# Side-chain replacements in a nanobody against a phage tail assembly protein

The binder, a nanobody, covers a largely helical surface of a phage tail assembly protein. Nonpolar side chains cluster there, bordered by polar and acidic ones.

Target sequence, possibly a single domain: MVQVRVHETPSAVAESPVKSDQVRDASGRVITLRELDPVQESRLTVAVGPEMAINVMYMNMYAFPAAAVADIDGEEYPLPQNPKQIEGMLAILGKSGLKAISASLRARAKDEDDEATATAAKN

Starting nanobody: QVQLVESGGGLVQAGGSLRLSCAASGSSVSDFIVGWYRQAPGKERELVAAILIDGSTSYADSVKGRFTISRDNAKNTVYLQMNSLKPEDTAVYYCNFLDTSGPGGYYNAKEYWGKGTPVTVSS

Backbone model:
Amino acid sequence: MVQVRVHETPSAVAESPVKSDQVRDASGRVITLRELDPVQESRLTVAVGPEMAINVMYMNMYAFPAAAVADIDGEEYPLPQNPKQIEGMLAILGKSGLKAISASLRARAKDEDDEATATAAKN
Amino acid sequence: QVQLVESGGGLVQAGGSLRLSCAASGSSVSDFIVGWYRQAPGKERELVAAILIDGSTSYADSVKGRFTISRDNAKNTVYLQMNSLKPEDTAVYYCNFLDTSGPGGYYNAKEYWGKGTPVTVSS
């Protein structure tokens, strides 16, 4: 389909990623992210098993991005409970989805670190 | 600062047993995911056993039924009990503590490694 008017705003760039709960990937999907509390993080480590939970690269590149997906374009997804469900979500996300989610999670981790540093300096 | 000291390695005949210890200072062992790794000459370091914070464990296929990882919180020490040793178990064994409790969780995870304790199993 050809649009005849100038695209006023790139919705994925302007609207989605400023909030902690949504990102837009390069293919145009809107992905709603969940924040994992400590109980959910613990469940994820059990779900992947100790071999994978000790693998920081696997956890950061694959398990946490997969677990962060609450919704894609209105379709809801539960927290993965095993490695096959993680693989299934990674297949749905593809490179574009994974890239968008990973950037958001990295930024969130940086904000937490900056807040901890500021609190330590204040004390 | 977390410091790890491995001990318990040495020379043993095939079929024998050794217990490796990894004593921690500067923090409680119960706050970490802990792995025992080994590296034989000319080979890559491989995960042998892991224990999660909740106490669940996993083992490499080559050591299942022969090795047991355990944690003693009172002594602040993690053990690897190695039974029915084979010449193929000859390697330098390392303990690894993974701390994901800081700001940013796994994205800012800190790894602590011991110096290694050599194990030689003669036939």

Numbering is sequential along each chain and follows no antibody scheme. The binder's CDR2 lies against target P50, its I33 and L98 meet the patch around target I54, and its CDR3 reaches on to target N60 and A116. All structures here are computed, and each binding outcome is judged from the modelled interface rather than measured.

Each mutant is made from the reference, the best design so far, and compared with it.

## Y59→S

Binder Y59, in CDR2, has no consistent contact with the target. What happens when it shrinks to serine?

The replacement is predicted to boost binding, and this mutant becomes the reference. S59 only grazes target E51. Binder L52 gains contact with target V46, while binder S58 loses its hydrogen bond to the backbone of target E51. The benefit may be indirect, with loss of the ring letting CDR2 settle differently.

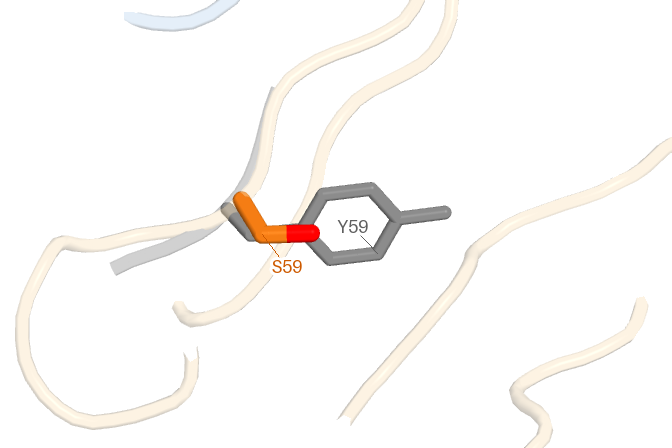
Y59→S, with no target residue near enough to draw; close-ups show the old side chain in gray, the new in orange and target residues in blue. Each close-up shows one of several predicted models, with close polar atoms joined by dashes; the text goes by what most predictions agree on, which may be fewer bonds.

## L52→M

In CDR2, binder L52 rests on target T45, V46 and P50. How does methionine compare?

Predicted binding diminishes sharply. M52 keeps target T45 and P50 but trades V46 for A53. Both side chains are nonpolar, so shape probably matters: a flexible, unbranched chain may fill this spot less well.

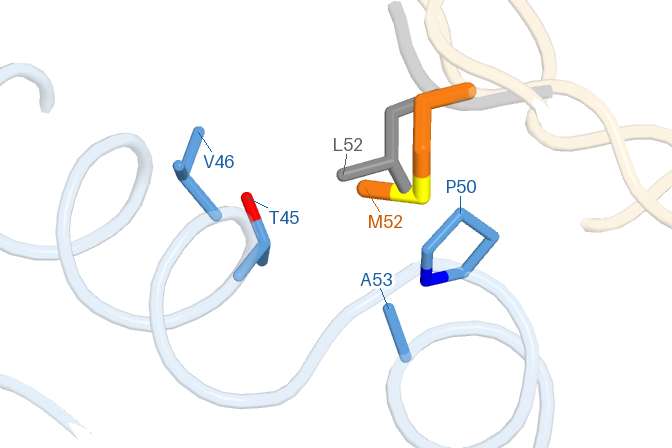
L52→M beside target T45, V46, P50 and A53.

## Y107→F

Binder Y107, in CDR3, lies against target N60, L105 and A109. What does removing its hydroxyl do?

Predicted binding hardly changes, and the reference keeps tyrosine. F107 touches target R106 and A109, and its backbone hydrogen-bonds to target N60. The hydroxyl appears dispensable.

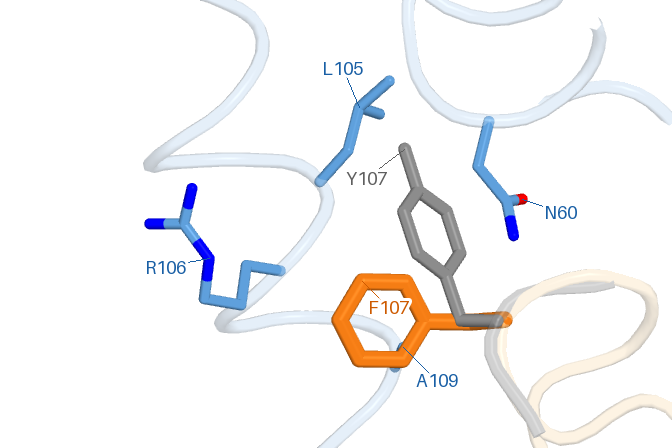
Y107→F with target N60, L105, R106 and A109.

## N108→I

Binder N108, also in CDR3, just brushes target A109 and D113. What follows from putting isoleucine there?

This mutant is expected to diminish binding greatly. It has no reliable modelled placement, so its contacts offer no explanation. Asparagine may help shape the loop in a way that a nonpolar, β-branched residue cannot.

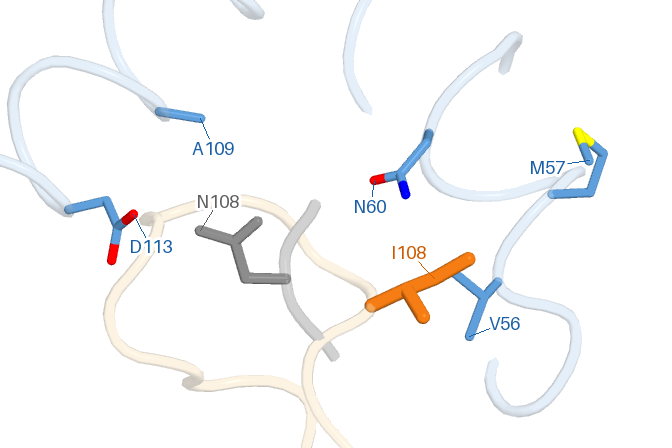
N108→I overlaid on the reference pose, near target V56, M57, N60, A109 and D113.

## S58→V

Binder S58 sits against target P50 in CDR2. How does valine fare next to that proline?

Modelled binding diminishes steeply, and the complex has no dependable arrangement. Valine is bulkier and lacks a hydroxyl, and either difference could matter so close to target E51.

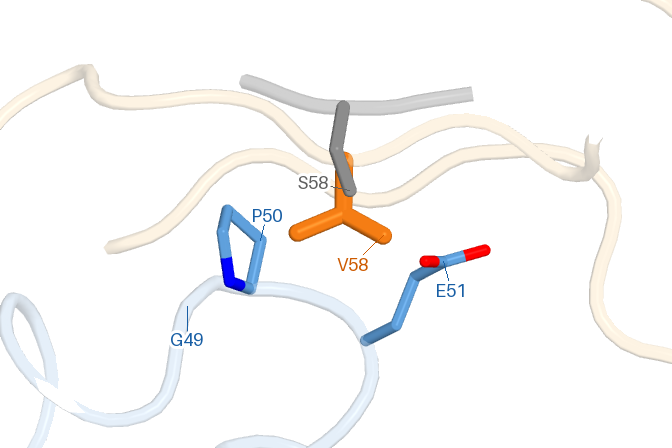
S58→V placed on the reference pose, with target G49, P50 and E51.

## I33→A

From CDR1, binder I33 contacts target A53 and I54. What is the effect of trimming it to alanine?

The replacement is predicted to diminish binding. A33 reaches only target I54. Binder A50 and L52 pick up target I54 and A53 respectively, but binder L47, L52 and Y106 lose target I54, V46 and T45. Isoleucine's bulk seems to keep the surrounding contacts in register.

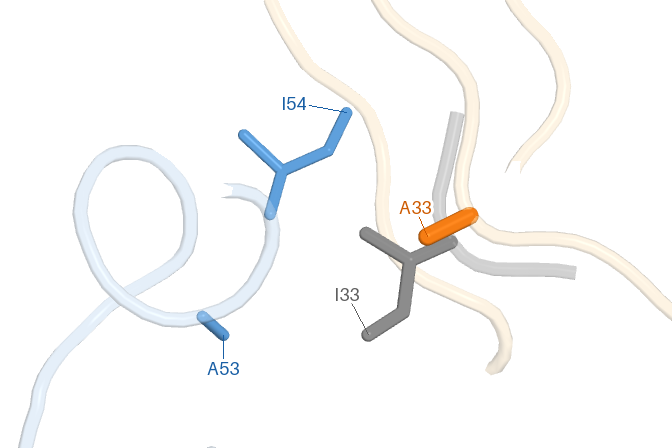
I33→A opposite target A53 and I54.

## A50→K

Binder A50, in CDR2, meets target P50 with a single methyl group. What if it becomes lysine?

The prediction is for severely diminished binding. No convincing complex emerges. Although target E51 offers an opposite charge nearby, the site is probably too tight for a long, charged side chain.

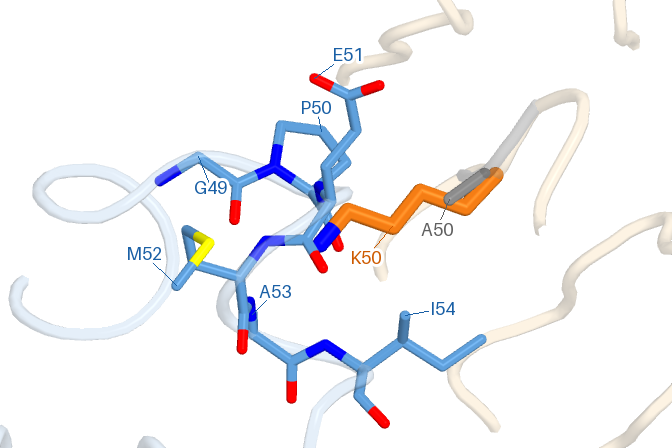
A50→K overlaid on the reference pose, alongside target G49 through I54.

## L98→F

Binder L98, in CDR3, nestles against target I54 and V56. How does an aromatic ring compare?

Binding is predicted to diminish by a wide margin, and the binder's position becomes uncertain. Phenylalanine is nonpolar too, but its broad, rigid ring may not fit where leucine does.

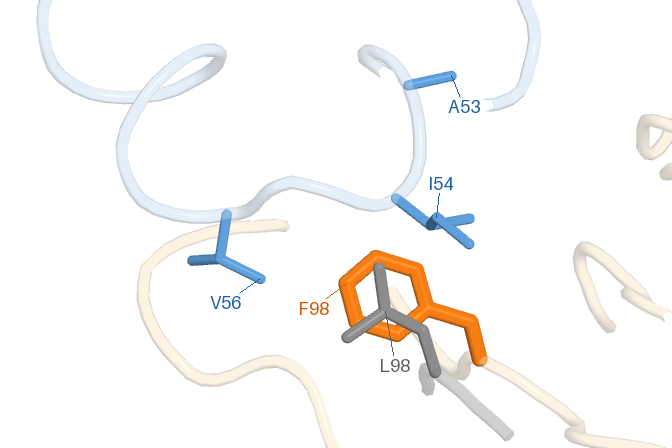
L98→F with target A53, I54 and V56.

## S59→D

Binder S59 makes only glancing contact with target E51. What does a negative charge do here?

Expected binding stays about level, so serine remains. D59 has no lasting target contact, while binder P103 gains one with target D113. This position seems to accept either small polar residue, perhaps because it is mostly exposed to solvent.

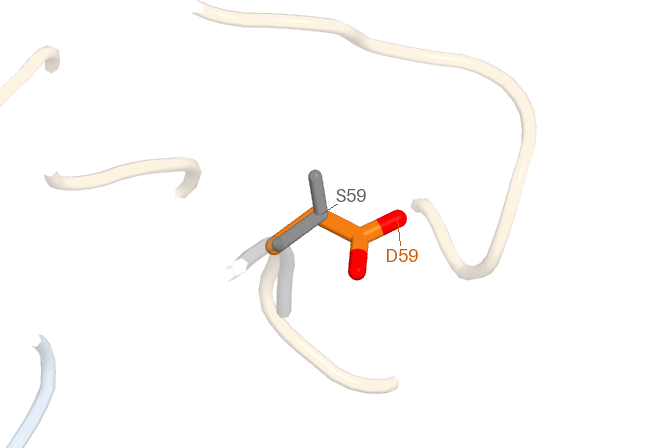
S59→D, with no target residue within drawing range.

## Y107→W

Binder Y107 still contacts target N60, L105 and A109. What comes of enlarging it to tryptophan?

The computed outcome is essentially unchanged, and tyrosine stays. W107 lies on target N60, R106 and A109, with a backbone hydrogen bond to N60. The site apparently accommodates rings of different sizes.

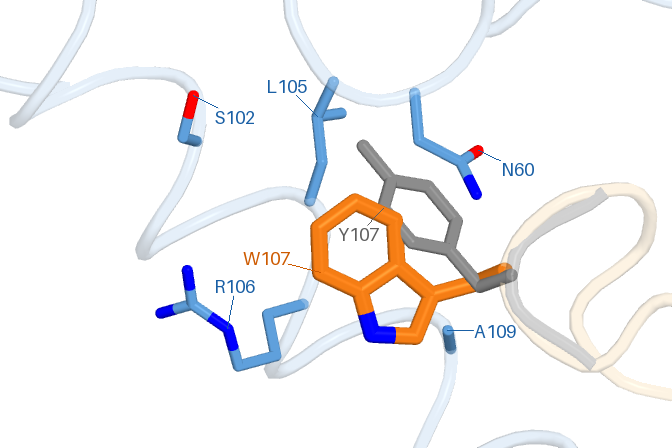
Y107→W among target N60, S102, L105, R106 and A109.

## S56→R

Binder S56, in CDR2, is at the fringe of target P50. How does arginine fare?

It is predicted to diminish binding. R56 contacts target V46 and P50 and hydrogen-bonds to the V46 backbone, and binder P103 gains target D113. However, binder L52 loses target V46 and binder Y106 loses target T45. The long side chain may displace more useful contacts than it adds.

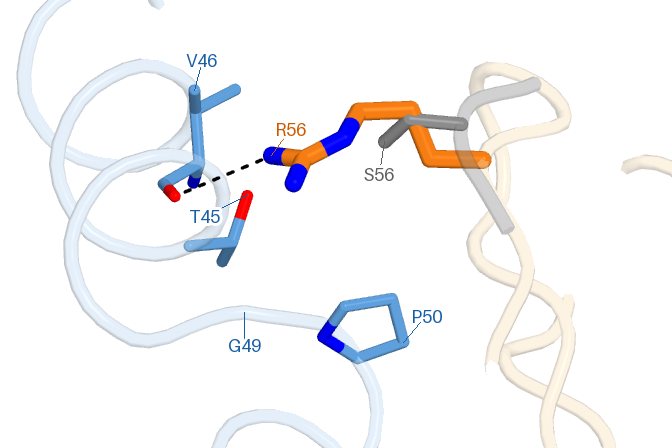
S56→R near target T45, V46, G49 and P50.

## S56→T

The same binder serine only skims target P50. What does threonine's extra methyl group do?

Predicted binding gets a boost, making this mutant the reference. T56 settles against target P50, and binder S58 now touches and hydrogen-bonds to target E51. A small addition probably closes a gap without crowding its neighbours.

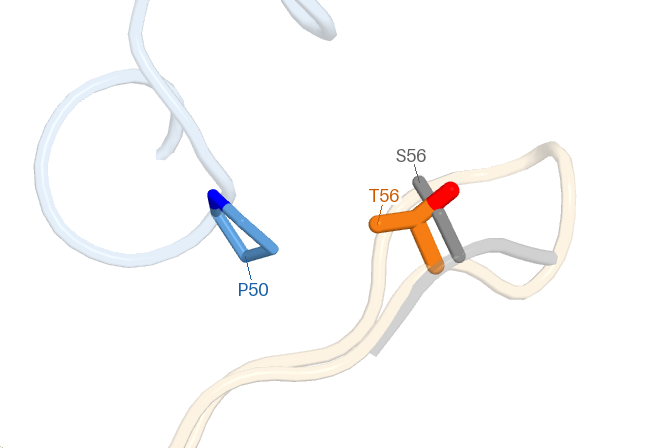
S56→T next to target P50.

## L52→I

Binder L52 spans target T45, V46 and P50. What happens when its branch moves, giving isoleucine?

The mutant is predicted to bind about as well, and leucine is retained. I52 keeps all three partners, though binder S58 loses its hydrogen bond to target E51. Taken with methionine, this suggests that the site prefers a compact, branched hydrocarbon.

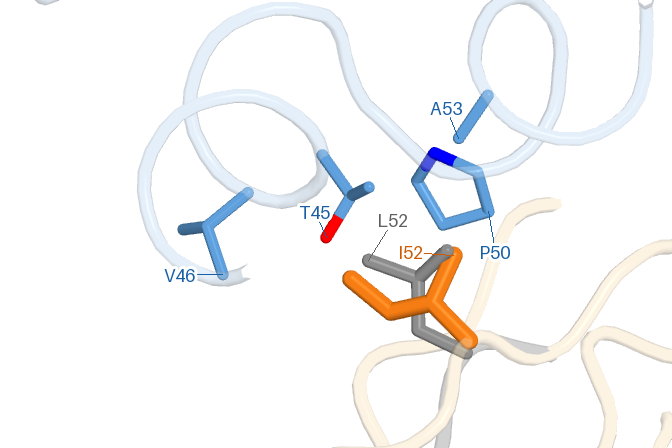
L52→I with target T45, V46, P50 and A53.

## Y107→F with T56 present

In this reference, binder Y107 touches target N60, L105 and A109 and hydrogen-bonds to the N60 backbone. How does phenylalanine compare now?

Again there is little predicted difference, and tyrosine stays. F107 contacts target R106 and A109 without that hydrogen bond, which therefore seems to contribute little.

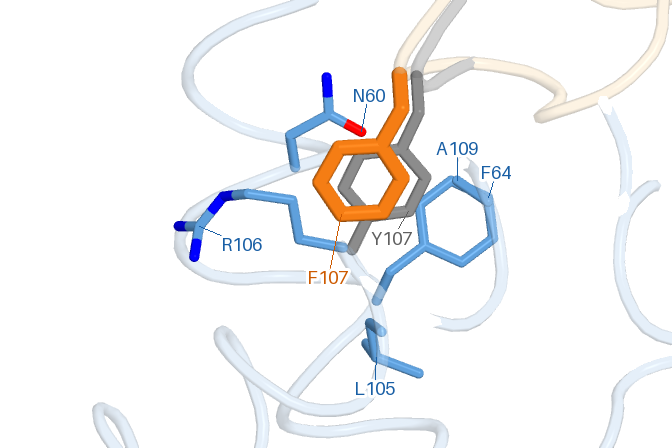
Y107→F amid target N60, F64, L105, R106 and A109.

## A50→G

The methyl group of binder A50 rests on target P50. What follows from deleting it?

This replacement is predicted to diminish binding drastically. G50 scarcely reaches target P50, and binder S58 loses both its packing and its hydrogen bond with target E51. A new contact between binder Y37 and target I54 does not compensate. Alanine likely fills a small space exactly, and may also stiffen the backbone.

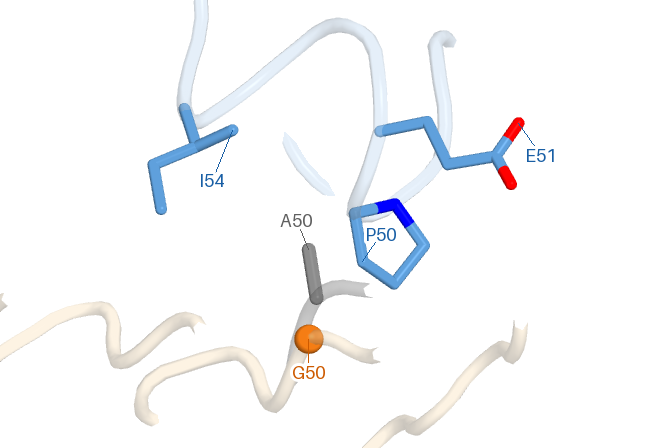
A50→G facing target P50, E51 and I54.

## D54→E

Binder D54, in CDR2, makes marginal contact with target V46. What does one more methylene do?

A boost in binding is predicted, and the mutant becomes the reference. Binder E54 lies against target V46, although binder S58 stops packing against target E51. With the charge unchanged, extra reach is the likely reason.

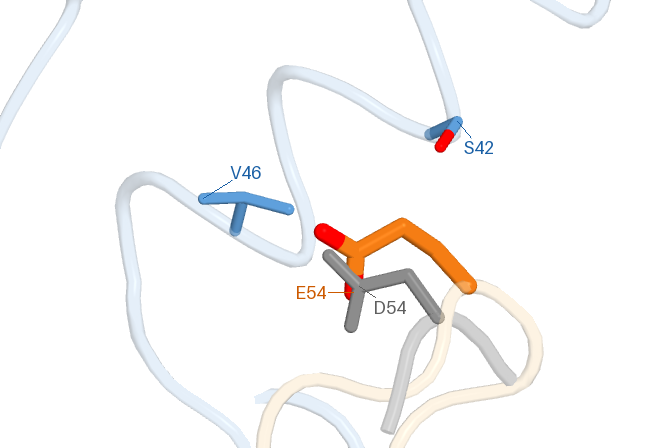
D54→E beside target S42 and V46.

## L52→R

Binder L52 still covers target T45, V46 and P50. How does arginine compare?

Modelled binding is heavily diminished, with no trustworthy placement on the target. A long, charged side chain probably suits this mostly nonpolar spot poorly, consistent with a preference for leucine or isoleucine.

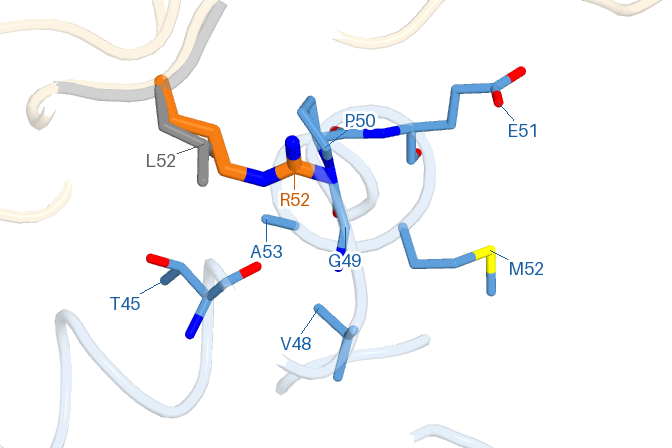
L52→R placed on the reference pose, near target T45 and V48 through A53.

## The resulting design

The best design carries Y59→S + S56→T + D54→E, all in CDR2. Its interface is modelled with confidence, and it is predicted to bind far better than the starting nanobody.

Final sequence: QVQLVESGGGLVQAGGSLRLSCAASGSSVSDFIVGWYRQAPGKERELVAAILIEGTTSSADSVKGRFTISRDNAKNTVYLQMNSLKPEDTAVYYCNFLDTSGPGGYYNAKEYWGKGTPVTVSS

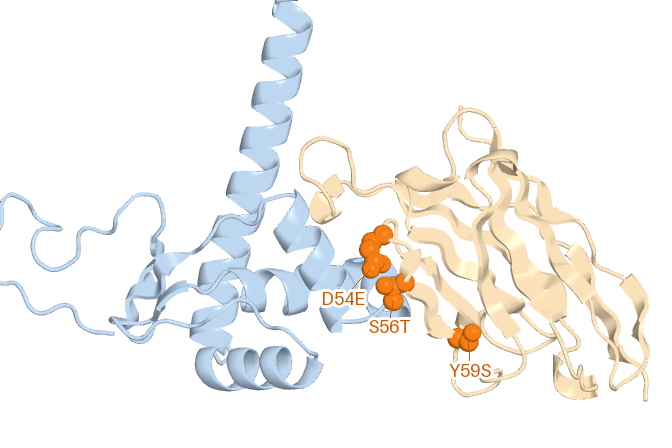
The whole final complex, with the target pale blue, the binder pale orange and side chains that differ from the start as orange spheres.

## What this target wants

The predictions favor a close fit around target T45, V46 and P50. That means alanine at binder position 50, leucine or isoleucine at 52, glutamate at 54, threonine at 56 and serine at 58. At binder 59, serine or aspartate is preferred to tyrosine.

Over target A53, I54 and V56, they favor the aliphatic binder residues I33 and L98. Binder L47, Y106 and A109 also cover this region, and binder P103 and G104 meet the helix around target E112, though none of these five was varied. Binder 107 accepts tyrosine, phenylalanine or tryptophan, while 108 is best left as asparagine.

In the binder, the predictions argue against long, positively charged side chains at 50, 52 and 56, and against shrinking 33 or 50. They also disfavor methionine at 52, valine at 58, phenylalanine at 98 and isoleucine at 108. The modelled gains come from modest adjustments at the rim of the interface, with its nonpolar core left intact.